# Fitting a minibinder to a hemerythrin domain-containing protein

How can a binder cover a helical surface that mixes charged, polar and nonpolar groups? Burying nonpolar atoms is generally favorable, but a polar group that loses its water needs a new partner. This is the problem facing a 74-residue minibinder against a hemerythrin domain-containing protein from the Sinorhizobium/Ensifer group. All structures and outcomes here are computed predictions, not laboratory measurements.

Target sequence: MSKKRAGSTARRLHQDKSTGARLMAGRETMQRSRMLETGYDALLELCDRLEAIADALPNAIDVTRYDEIANTLVPTLGSLHELEEQVLFRQLRLQPDGRNVTTLIERLRAEHAHDEKAAADVAEVLRELLHGRCRLSWDAIGYMLRALFESLRRHVATERLLLVESRRGACHA

Starting binder: MSEAERRRALVEKVARALESLREDYGEFMSPEDSAELERIASELARTGNASKAFRLFLKLLDIVRRVAARELGQ

In silico complex, binder last:
């Protein structure tokens, strides 16, 4: 970050600052959107794997797949929720209507809390199945799995729409 | 969609996310993050296995989370 930022460029940069700042902001917004999309895609891949488990019940338990999901589901959801706090919610707060955004963010946080608890419950059930200790019926397990991955898919779909809207707001703001 | 098509789509998705992270945020990576990213890239290039590609995806997401925390926390 040395001499290149000094020199004669300083005066020209000052005159173009508003245009350059908007181009930089647009680029950074796109880069942060790609971070969120990485998180969404990883979670949707988990949802597909949960669905595959639910579809196979009560048949052969794939030990490797069950163990992988049981160990990764909760941390992956937590990582996505952290990205949403750092990126999506920050972008939503740049909207002109701050009060409506506050209520929206509170609802999204409530969904995070519910989904995290459901994910922990699913992870526990998968571990109980691996050790032959699960007391739930196959129907209850299937319902529990489907309730979770459908909730997660709806949450991602909602946030993708908000992300698109926040990007348009950021460009206008 | 066939299992092979789903496998290829996942590998491509991970590869694109990895390249985007390297290009967009390389300067916010710790030396440990950069080393892990390069291990992921190497393993991804060798794998045709969807399960391995998925595990690599989760490792990449954890790097993305750490990079986001540094960029926005600064």
């Amino acid at each position: 970050m040395s001499k290149k930022r000094a020199g004669s460029t300083a005066r020209r940069l000052h005159q173009d600052k508003s245009t350059g700042a908007r181009l930089m902001a647009g680029r950074e917004t796109m880069q942060r959107s790609r971070m969120l999309e990485t998180g969404y895609d990883a979670l949707l891949e988990l949802c597909d794997r949960l669905e595959a488990i639910a579809d196979a019940l009560p048949n052969a338990i794939d030990v490797t797949r069950y163990d992988e999901i049981a160990n990764t589901l909760v941390p992956t959801l937590g990582s996505l929720h952290e990205l949403e706090e750092q990126v999506l919610f920050r972008q939503l707060r740049l909207q002109p209507d701050g009060r409506n955004v506050t209520t929206l963010i509170e609802r999204l946080r409530a969904e995070h809390a519910h989904d995290e608890k459901a994910a922990a419950d699913v992870a526990e059930v998968l571990r109980e199945l691996l050790h032959g200790r699960c007391r739930l019926s196959w129907d209850a397990i299937g319902y529990m799995l489907r309730a979770l991955f459908e909730s997660l898919r709806r949450h991602v779909a909602t946030e993708r729409l908000l992300l698109v809207e926040s990007r348009r707001g950021a460009c206008h703001a | 969609m066939s299992e092979a098509e789903r496998r290829r789509a996942l590998v491509e998705k991970v590869a694109r996310a990895l390249e985007s992270l390297r290009e967009d945020y390389g300067e916010f990576m710790s030396p440990e993050d950069s080393a892990e990213l390069e291990r992921i890239a190497s393993e991804l290039a060798r794998t045709g296995n969807a399960s391995k590609a998925f595990r690599l995806f989760l490792k990449l997401l954890d790097i993305v989370r750490r990079v986001a925390a540094r960029e926005l926390g600064q």

Each mutant is made from, and compared with, the best binder so far, called the incumbent.

## 1. R55D and L61V

On binder helix 3, Arg55 forms a salt bridge with target Glu68, and Leu61 rests against target Gly39 and Ser79. What do R55D and L61V do together?

Result: Predicted affinity falls steeply. Asp55 puts a negative charge near Glu68, while Val61 touches target Thr38 and Gly39 but no longer Ser79. Charge repulsion and shorter reach may both contribute.

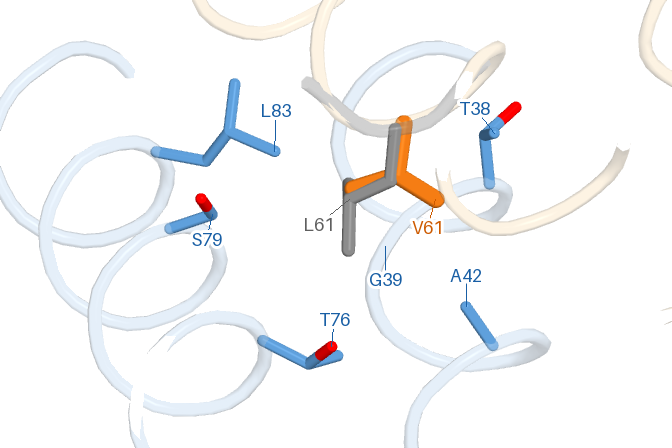
L61V, with the old side chain gray, the new one orange, and target Thr38, Gly39, Ala42, Thr76, Ser79 and Leu83 blue. In every panel, a dashed line is a polar contact in that particular model; the description keeps to bonds found in a majority of the models.

## 2. Y25I and L61Y

Tyr25, on binder helix 1, touches target Gln31 and Met35 and hydrogen-bonds to the backbone of target Arg32. Binder Leu61 meets target Gly39 and Ser79. How does Y25I with L61Y fare?

Result: The mutant scores far below the incumbent. Ile25 loses the hydrogen bond. Tyr61 gains hydrogen bonds to target Ser79 and the Leu80 backbone, but the binder shifts and sheds contacts elsewhere, perhaps to accommodate the ring.

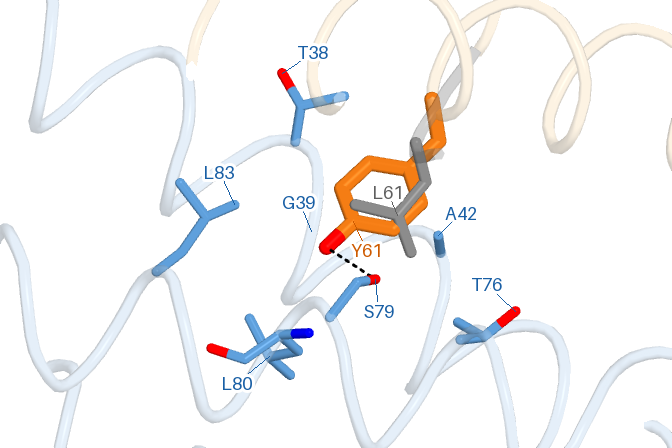
L61Y beside target residues including Gly39, Ser79 and Leu80.

## 3. L10A

Leu10, on binder helix 1, lies against target Glu45. What follows when L10A shortens it?

Result: The mutation is predicted to destabilize the complex severely, and the binder cannot be placed reliably. Leucine probably covers the nonpolar stem of the glutamate in a way alanine cannot.

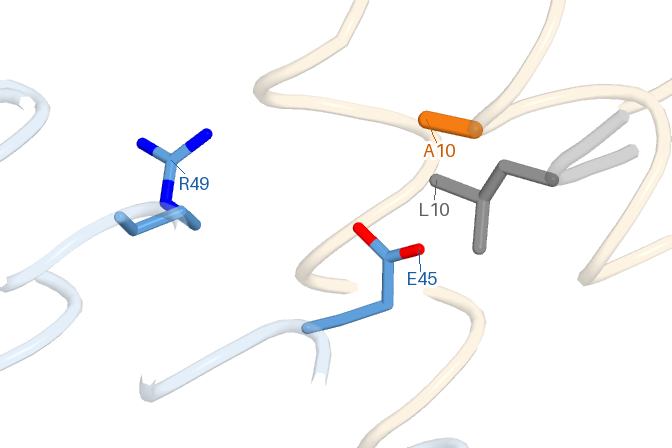
L10A near target Glu45 and Arg49.

## 4. L58H and E71L

On binder helix 3, Leu58 contacts target Thr72 and Thr76, and Glu71 pairs with target Arg32. What is the effect of L58H plus E71L?

Result: This mutant is predicted to bind much worse. His58 hydrogen-bonds to Thr76 and touches target Ala42, Leu46 and Thr72, while Leu71 only grazes target Met35. The lost salt bridge, burial of a polar ring or contacts lost elsewhere could be responsible.

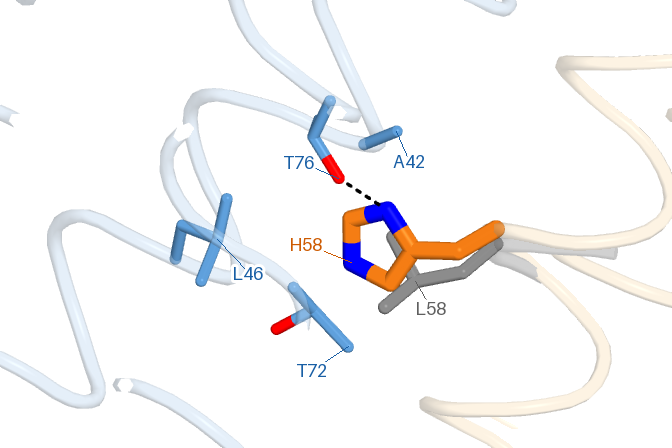
L58H among target Ala42, Leu46, Thr72 and Thr76.

## 5. F57I

Phe57, on binder helix 3, sits against target Asp41 and Ala42. Does replacing its ring through F57I matter?

Result: Predicted affinity is about the same, and the incumbent stays. Ile57 keeps both contacts, and binder Lys13 gains a salt bridge with Asp41. Aromaticity appears dispensable here.

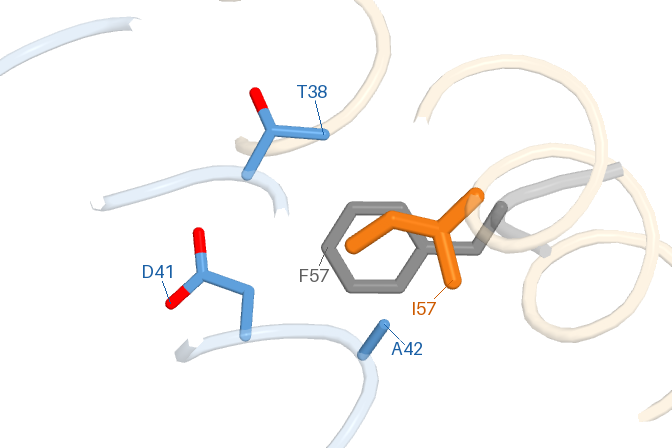
F57I beside target Thr38, Asp41 and Ala42.

## 6. F54K and R55K

Phe54, on binder helix 3, nestles among target Glu45, Leu46, Arg49 and Glu68, and its neighbor Arg55 pairs with Glu68. What happens with F54K and R55K?

Result: The pair is predicted to destabilize the complex greatly, leaving no dependable binding geometry. Since R55K preserves the charge, the loss of the nonpolar ring is the likelier cause, though neither mutation is tested alone.

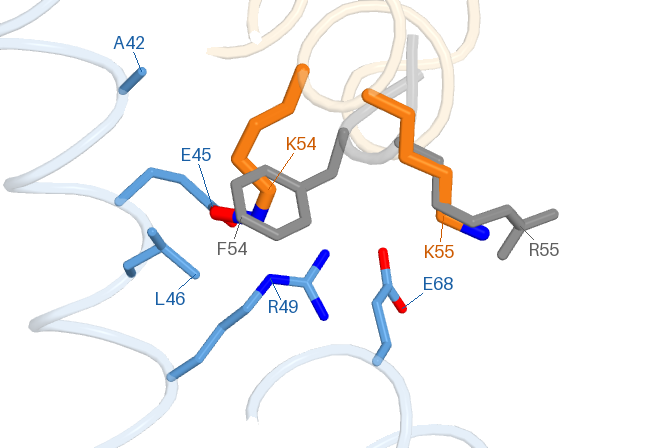
F54K and R55K with target Ala42, Glu45, Leu46, Arg49 and Glu68.

## 7. L10F and L58I

Binder Leu10 touches target Glu45, and binder Leu58 touches target Thr72 and Thr76. How do L10F and L58I, both still nonpolar, compare?

Result: Predicted affinity drops sharply. The binder docks differently, with Phe10 on target Thr38 and Ile58 on target Leu83. Side-chain shape seems to matter at one or both positions.

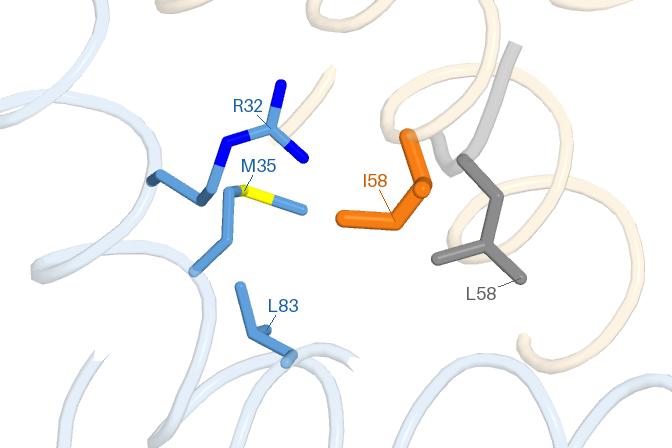
L58I near target Arg32, Met35 and Leu83, with the old binder superimposed on the new pose.

## 8. R55F and R65M

Binder Arg55 pairs with target Glu68. Farther along helix 3, Arg65 lies against target Ser79 and Glu82, forming a salt bridge with the latter. What comes of R55F with R65M?

Result: The mutant scores far lower, and its position on the target is uncertain. Neither replacement can form a salt bridge, which plausibly explains the fall.

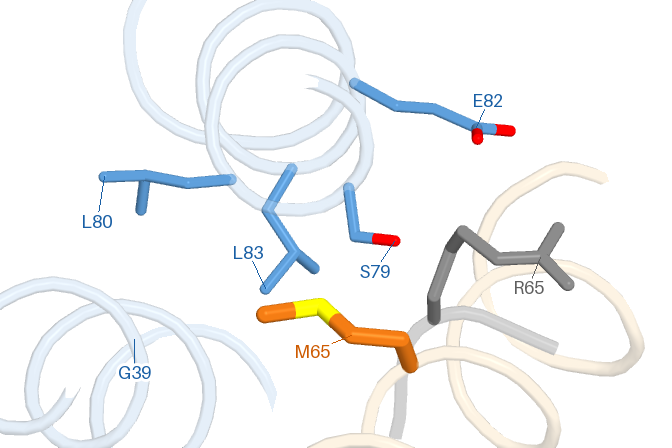
R65M near target residues including Ser79, Glu82 and Leu83.

## 9. Y25F and L61Q

Binder Tyr25 contacts target Gln31, Met35 and the Arg32 backbone, while binder Leu61 covers target Gly39 and Ser79. Where do Y25F and L61Q leave the design?

Result: It is predicted to bind far worse, with no trustworthy placement. Phenylalanine lacks tyrosine's hydroxyl, and glutamine brings a polar amide to a closely packed spot. Either could be costly.

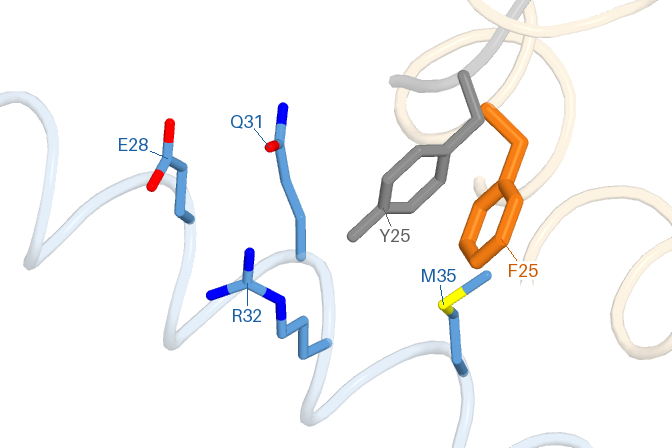
Y25F near target Glu28, Gln31, Arg32 and Met35, with the mutant superimposed on the earlier pose.

## 10. D62S and A69S

On binder helix 3, Asp62 just brushes target Ser79, and Ala69 skims target Glu82 and Gln86. What do D62S and A69S change?

Result: The mutant scores about level with the incumbent, which is retained. Ser62 has no consistent partner, Ser69 grazes Gln86, and binder Leu72 loses touch with target Val87. Both mutated positions appear peripheral.

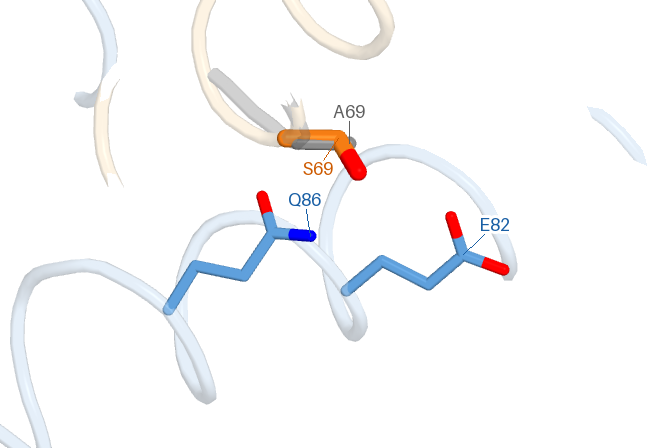
A69S beside target Glu82 and Gln86.

## 11. F57Y

Binder Phe57 contacts target Asp41 and Ala42. What happens when F57Y adds a hydroxyl?

Result: Predicted affinity falls a long way. Tyr57 hydrogen-bonds to the target backbone at Met35 and Gly39, but the binder shifts. Despite new salt bridges elsewhere, its Leu10 leaves target Glu45, and its Tyr25 loses target Met35 and the Arg32 hydrogen bond. Making room for the hydroxyl apparently costs more than it returns.

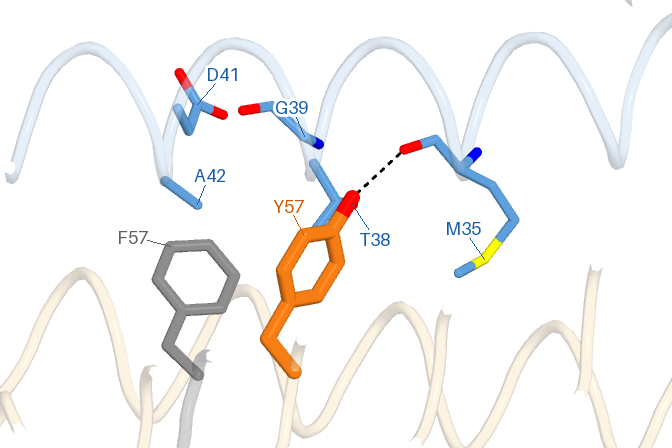
F57Y with target Met35, Thr38, Gly39, Asp41 and Ala42.

## 12. R65Y

Binder Arg65 touches target Ser79 and pairs with target Glu82. How does R65Y fare?

Result: It is predicted to destabilize the complex strongly, and no reliable arrangement emerges. A rigid, neutral ring presumably cannot replace arginine's flexible reach and positive charge.

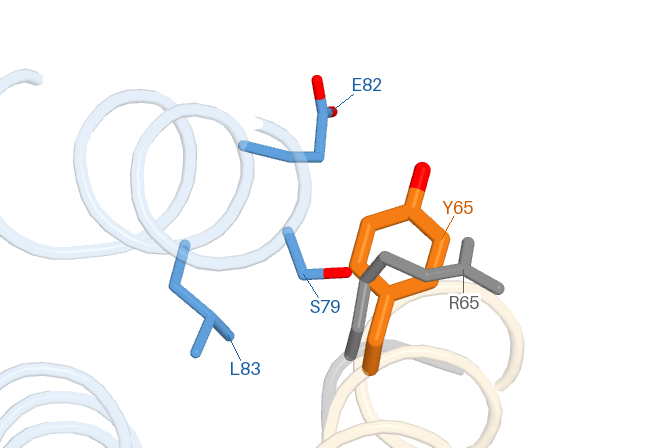
R65Y beside target Ser79, Glu82 and Leu83.

## 13. F57L and L72S

Binder Phe57 meets target Asp41 and Ala42, while Leu72, near the end of helix 3, touches target Arg32, Gln86 and Val87. What do F57L and L72S do?

Result: Predicted affinity rises, and this mutant becomes the incumbent. Leu57 keeps both contacts, whereas Ser72 only skims target Gln86 and Arg90. The contacts do not explain the gain, and neither mutation can be credited alone.

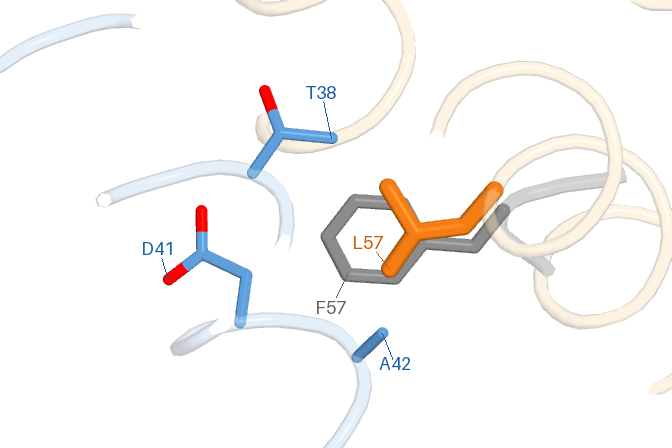
F57L beside target Thr38, Asp41 and Ala42.

## 14. Y25H

In the new incumbent, Tyr25 touches target Gln31 and Met35 and hydrogen-bonds to the Gln31 backbone. What is the effect of Y25H?

Result: The mutant is predicted to bind better and takes over as incumbent. His25 preserves those interactions and also lies against target Arg32. The smaller polar ring may fit this stretch of helix more closely.

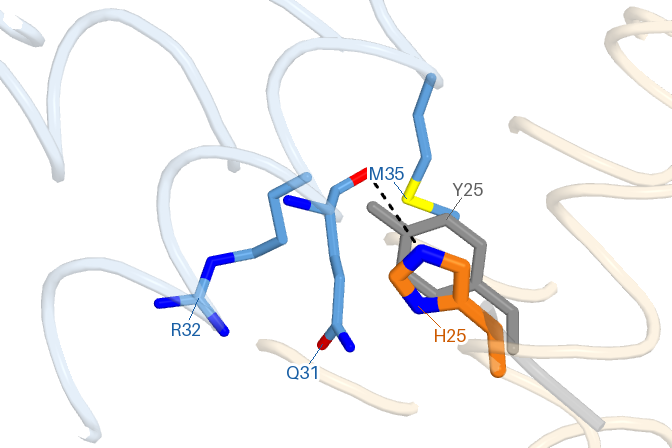
Y25H with target Gln31, Arg32 and Met35.

## 15. R65Y and A68T

On binder helix 3, Arg65 still engages target Ser79 and Glu82, and Ala68 touches target Met35. What if R65Y is accompanied by A68T?

Result: The combination scores far below the incumbent. Tyr65 touches Glu82 without a salt bridge, and Thr68 trades Met35 for target Leu83 and Gln86. The missing charge is again a likely cause.

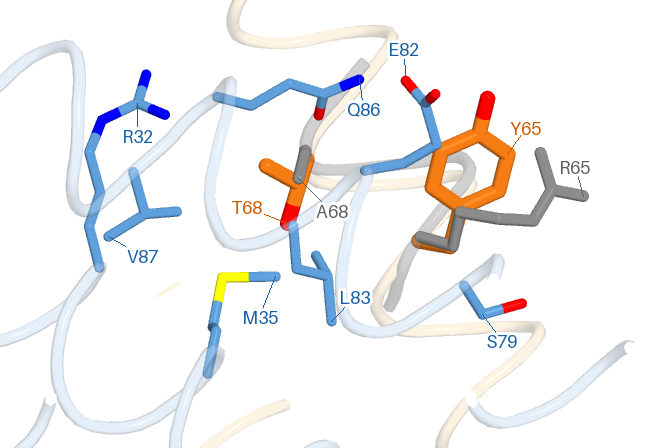
R65Y and A68T among target residues including Met35, Glu82, Leu83 and Gln86.

## 16. L61H

Binder Leu61 now rests on target Thr38, Gly39 and Ser79. How does L61H compare?

Result: Much worse binding is predicted, with the binder's placement unresolved. Glycine leaves a hollow on a helix surface, and this one probably suits leucine's nonpolar branches better than a polar ring.

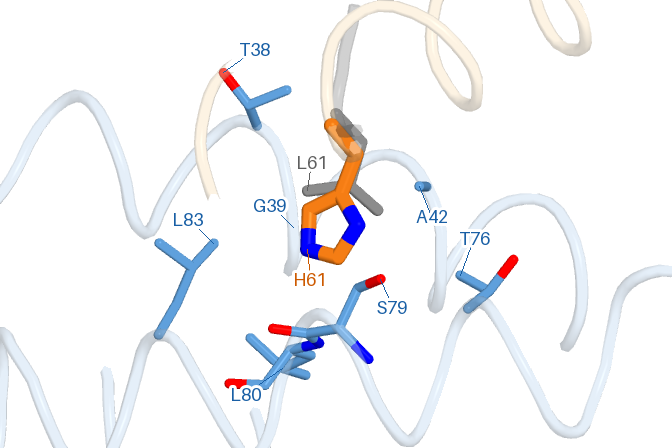
L61H near target residues including Thr38, Gly39 and Ser79, with the mutant superimposed on the earlier pose.

## 17. S51Q

Ser51, on binder helix 3, scarcely reaches target Arg49 and Glu68. What does lengthening it through S51Q do?

Result: Predicted affinity is essentially unchanged, so the mutation is not kept. Gln51 hydrogen-bonds to Glu68, but this may merely replace bonds to water.

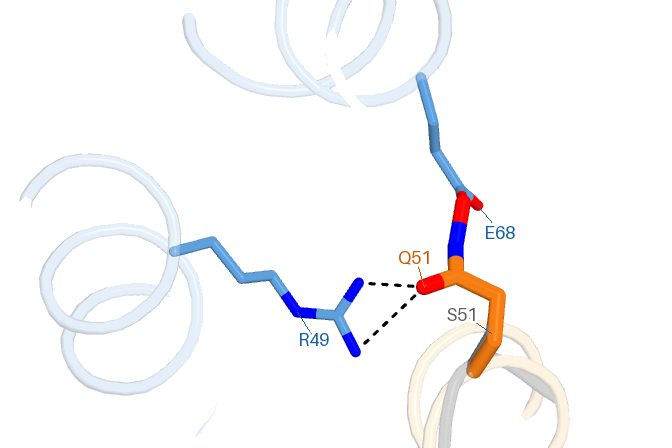
S51Q near target Arg49 and Glu68.

## 18. L57A

Binder Leu57 lies against target Asp41 and Ala42. What follows from L57A?

Result: The mutation is predicted to destabilize the complex greatly. Ala57 makes only glancing contact with target Met35, Thr38 and Ala42, and the binder shifts, rearranging its helix 1 contacts. Alanine seems too small to keep helix 3 seated.

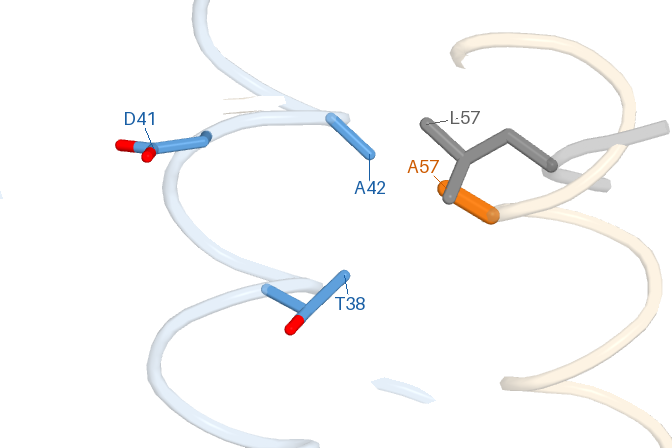
L57A beside target Thr38, Asp41 and Ala42.

## What this target wants

The best design is mutant 14, which carries Y25H, F57L and L72S. It scores far above the starting binder, and its interface is predicted with confidence.

Final binder: MSEAERRRALVEKVARALESLREDHGEFMSPEDSAELERIASELARTGNASKAFRLLLKLLDIVRRVAARESGQ

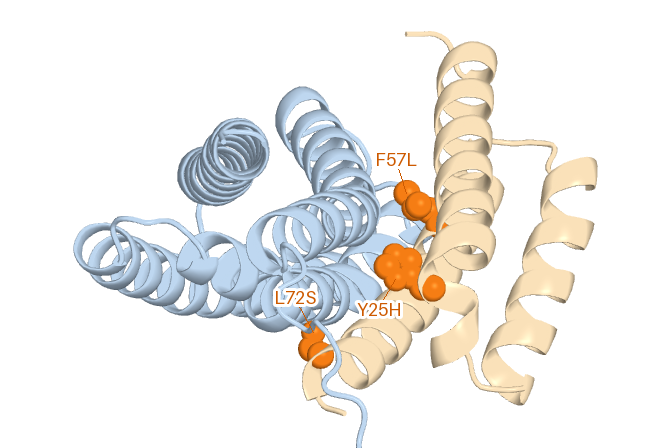
The final complex, with the target pale blue, the binder pale orange, and the Y25H, F57L and L72S side chains as orange spheres.

The predictions favor a nonpolar face on binder helix 3. Position 57 needs a substantial hydrophobic side chain against target Asp41 and Ala42: leucine, isoleucine or phenylalanine serves, while alanine and tyrosine do not. Leucine is favored at position 61, over target Gly39. Binder Phe54 and Leu58 also look worth keeping, although they change only in double mutants.

Around that face, the predictions favor complementary charges, most clearly binder Arg65 opposite target Glu82. Support for binder Arg55 and Glu71, opposite target Glu68 and Arg32, comes only from paired mutations. On binder helix 1, the preferences are Leu10 against target Glu45 and the compact, hydrogen-bonding His25 against target Gln31, Arg32 and Met35.

Binder positions 51, 62, 69 and 72 tolerate the polar replacements tried. Elsewhere, the predictions argue against trimming contact leucines to alanine, putting polar groups into the nonpolar face, breaking salt bridges, or gaining hydrogen bonds at the price of displacing the binder.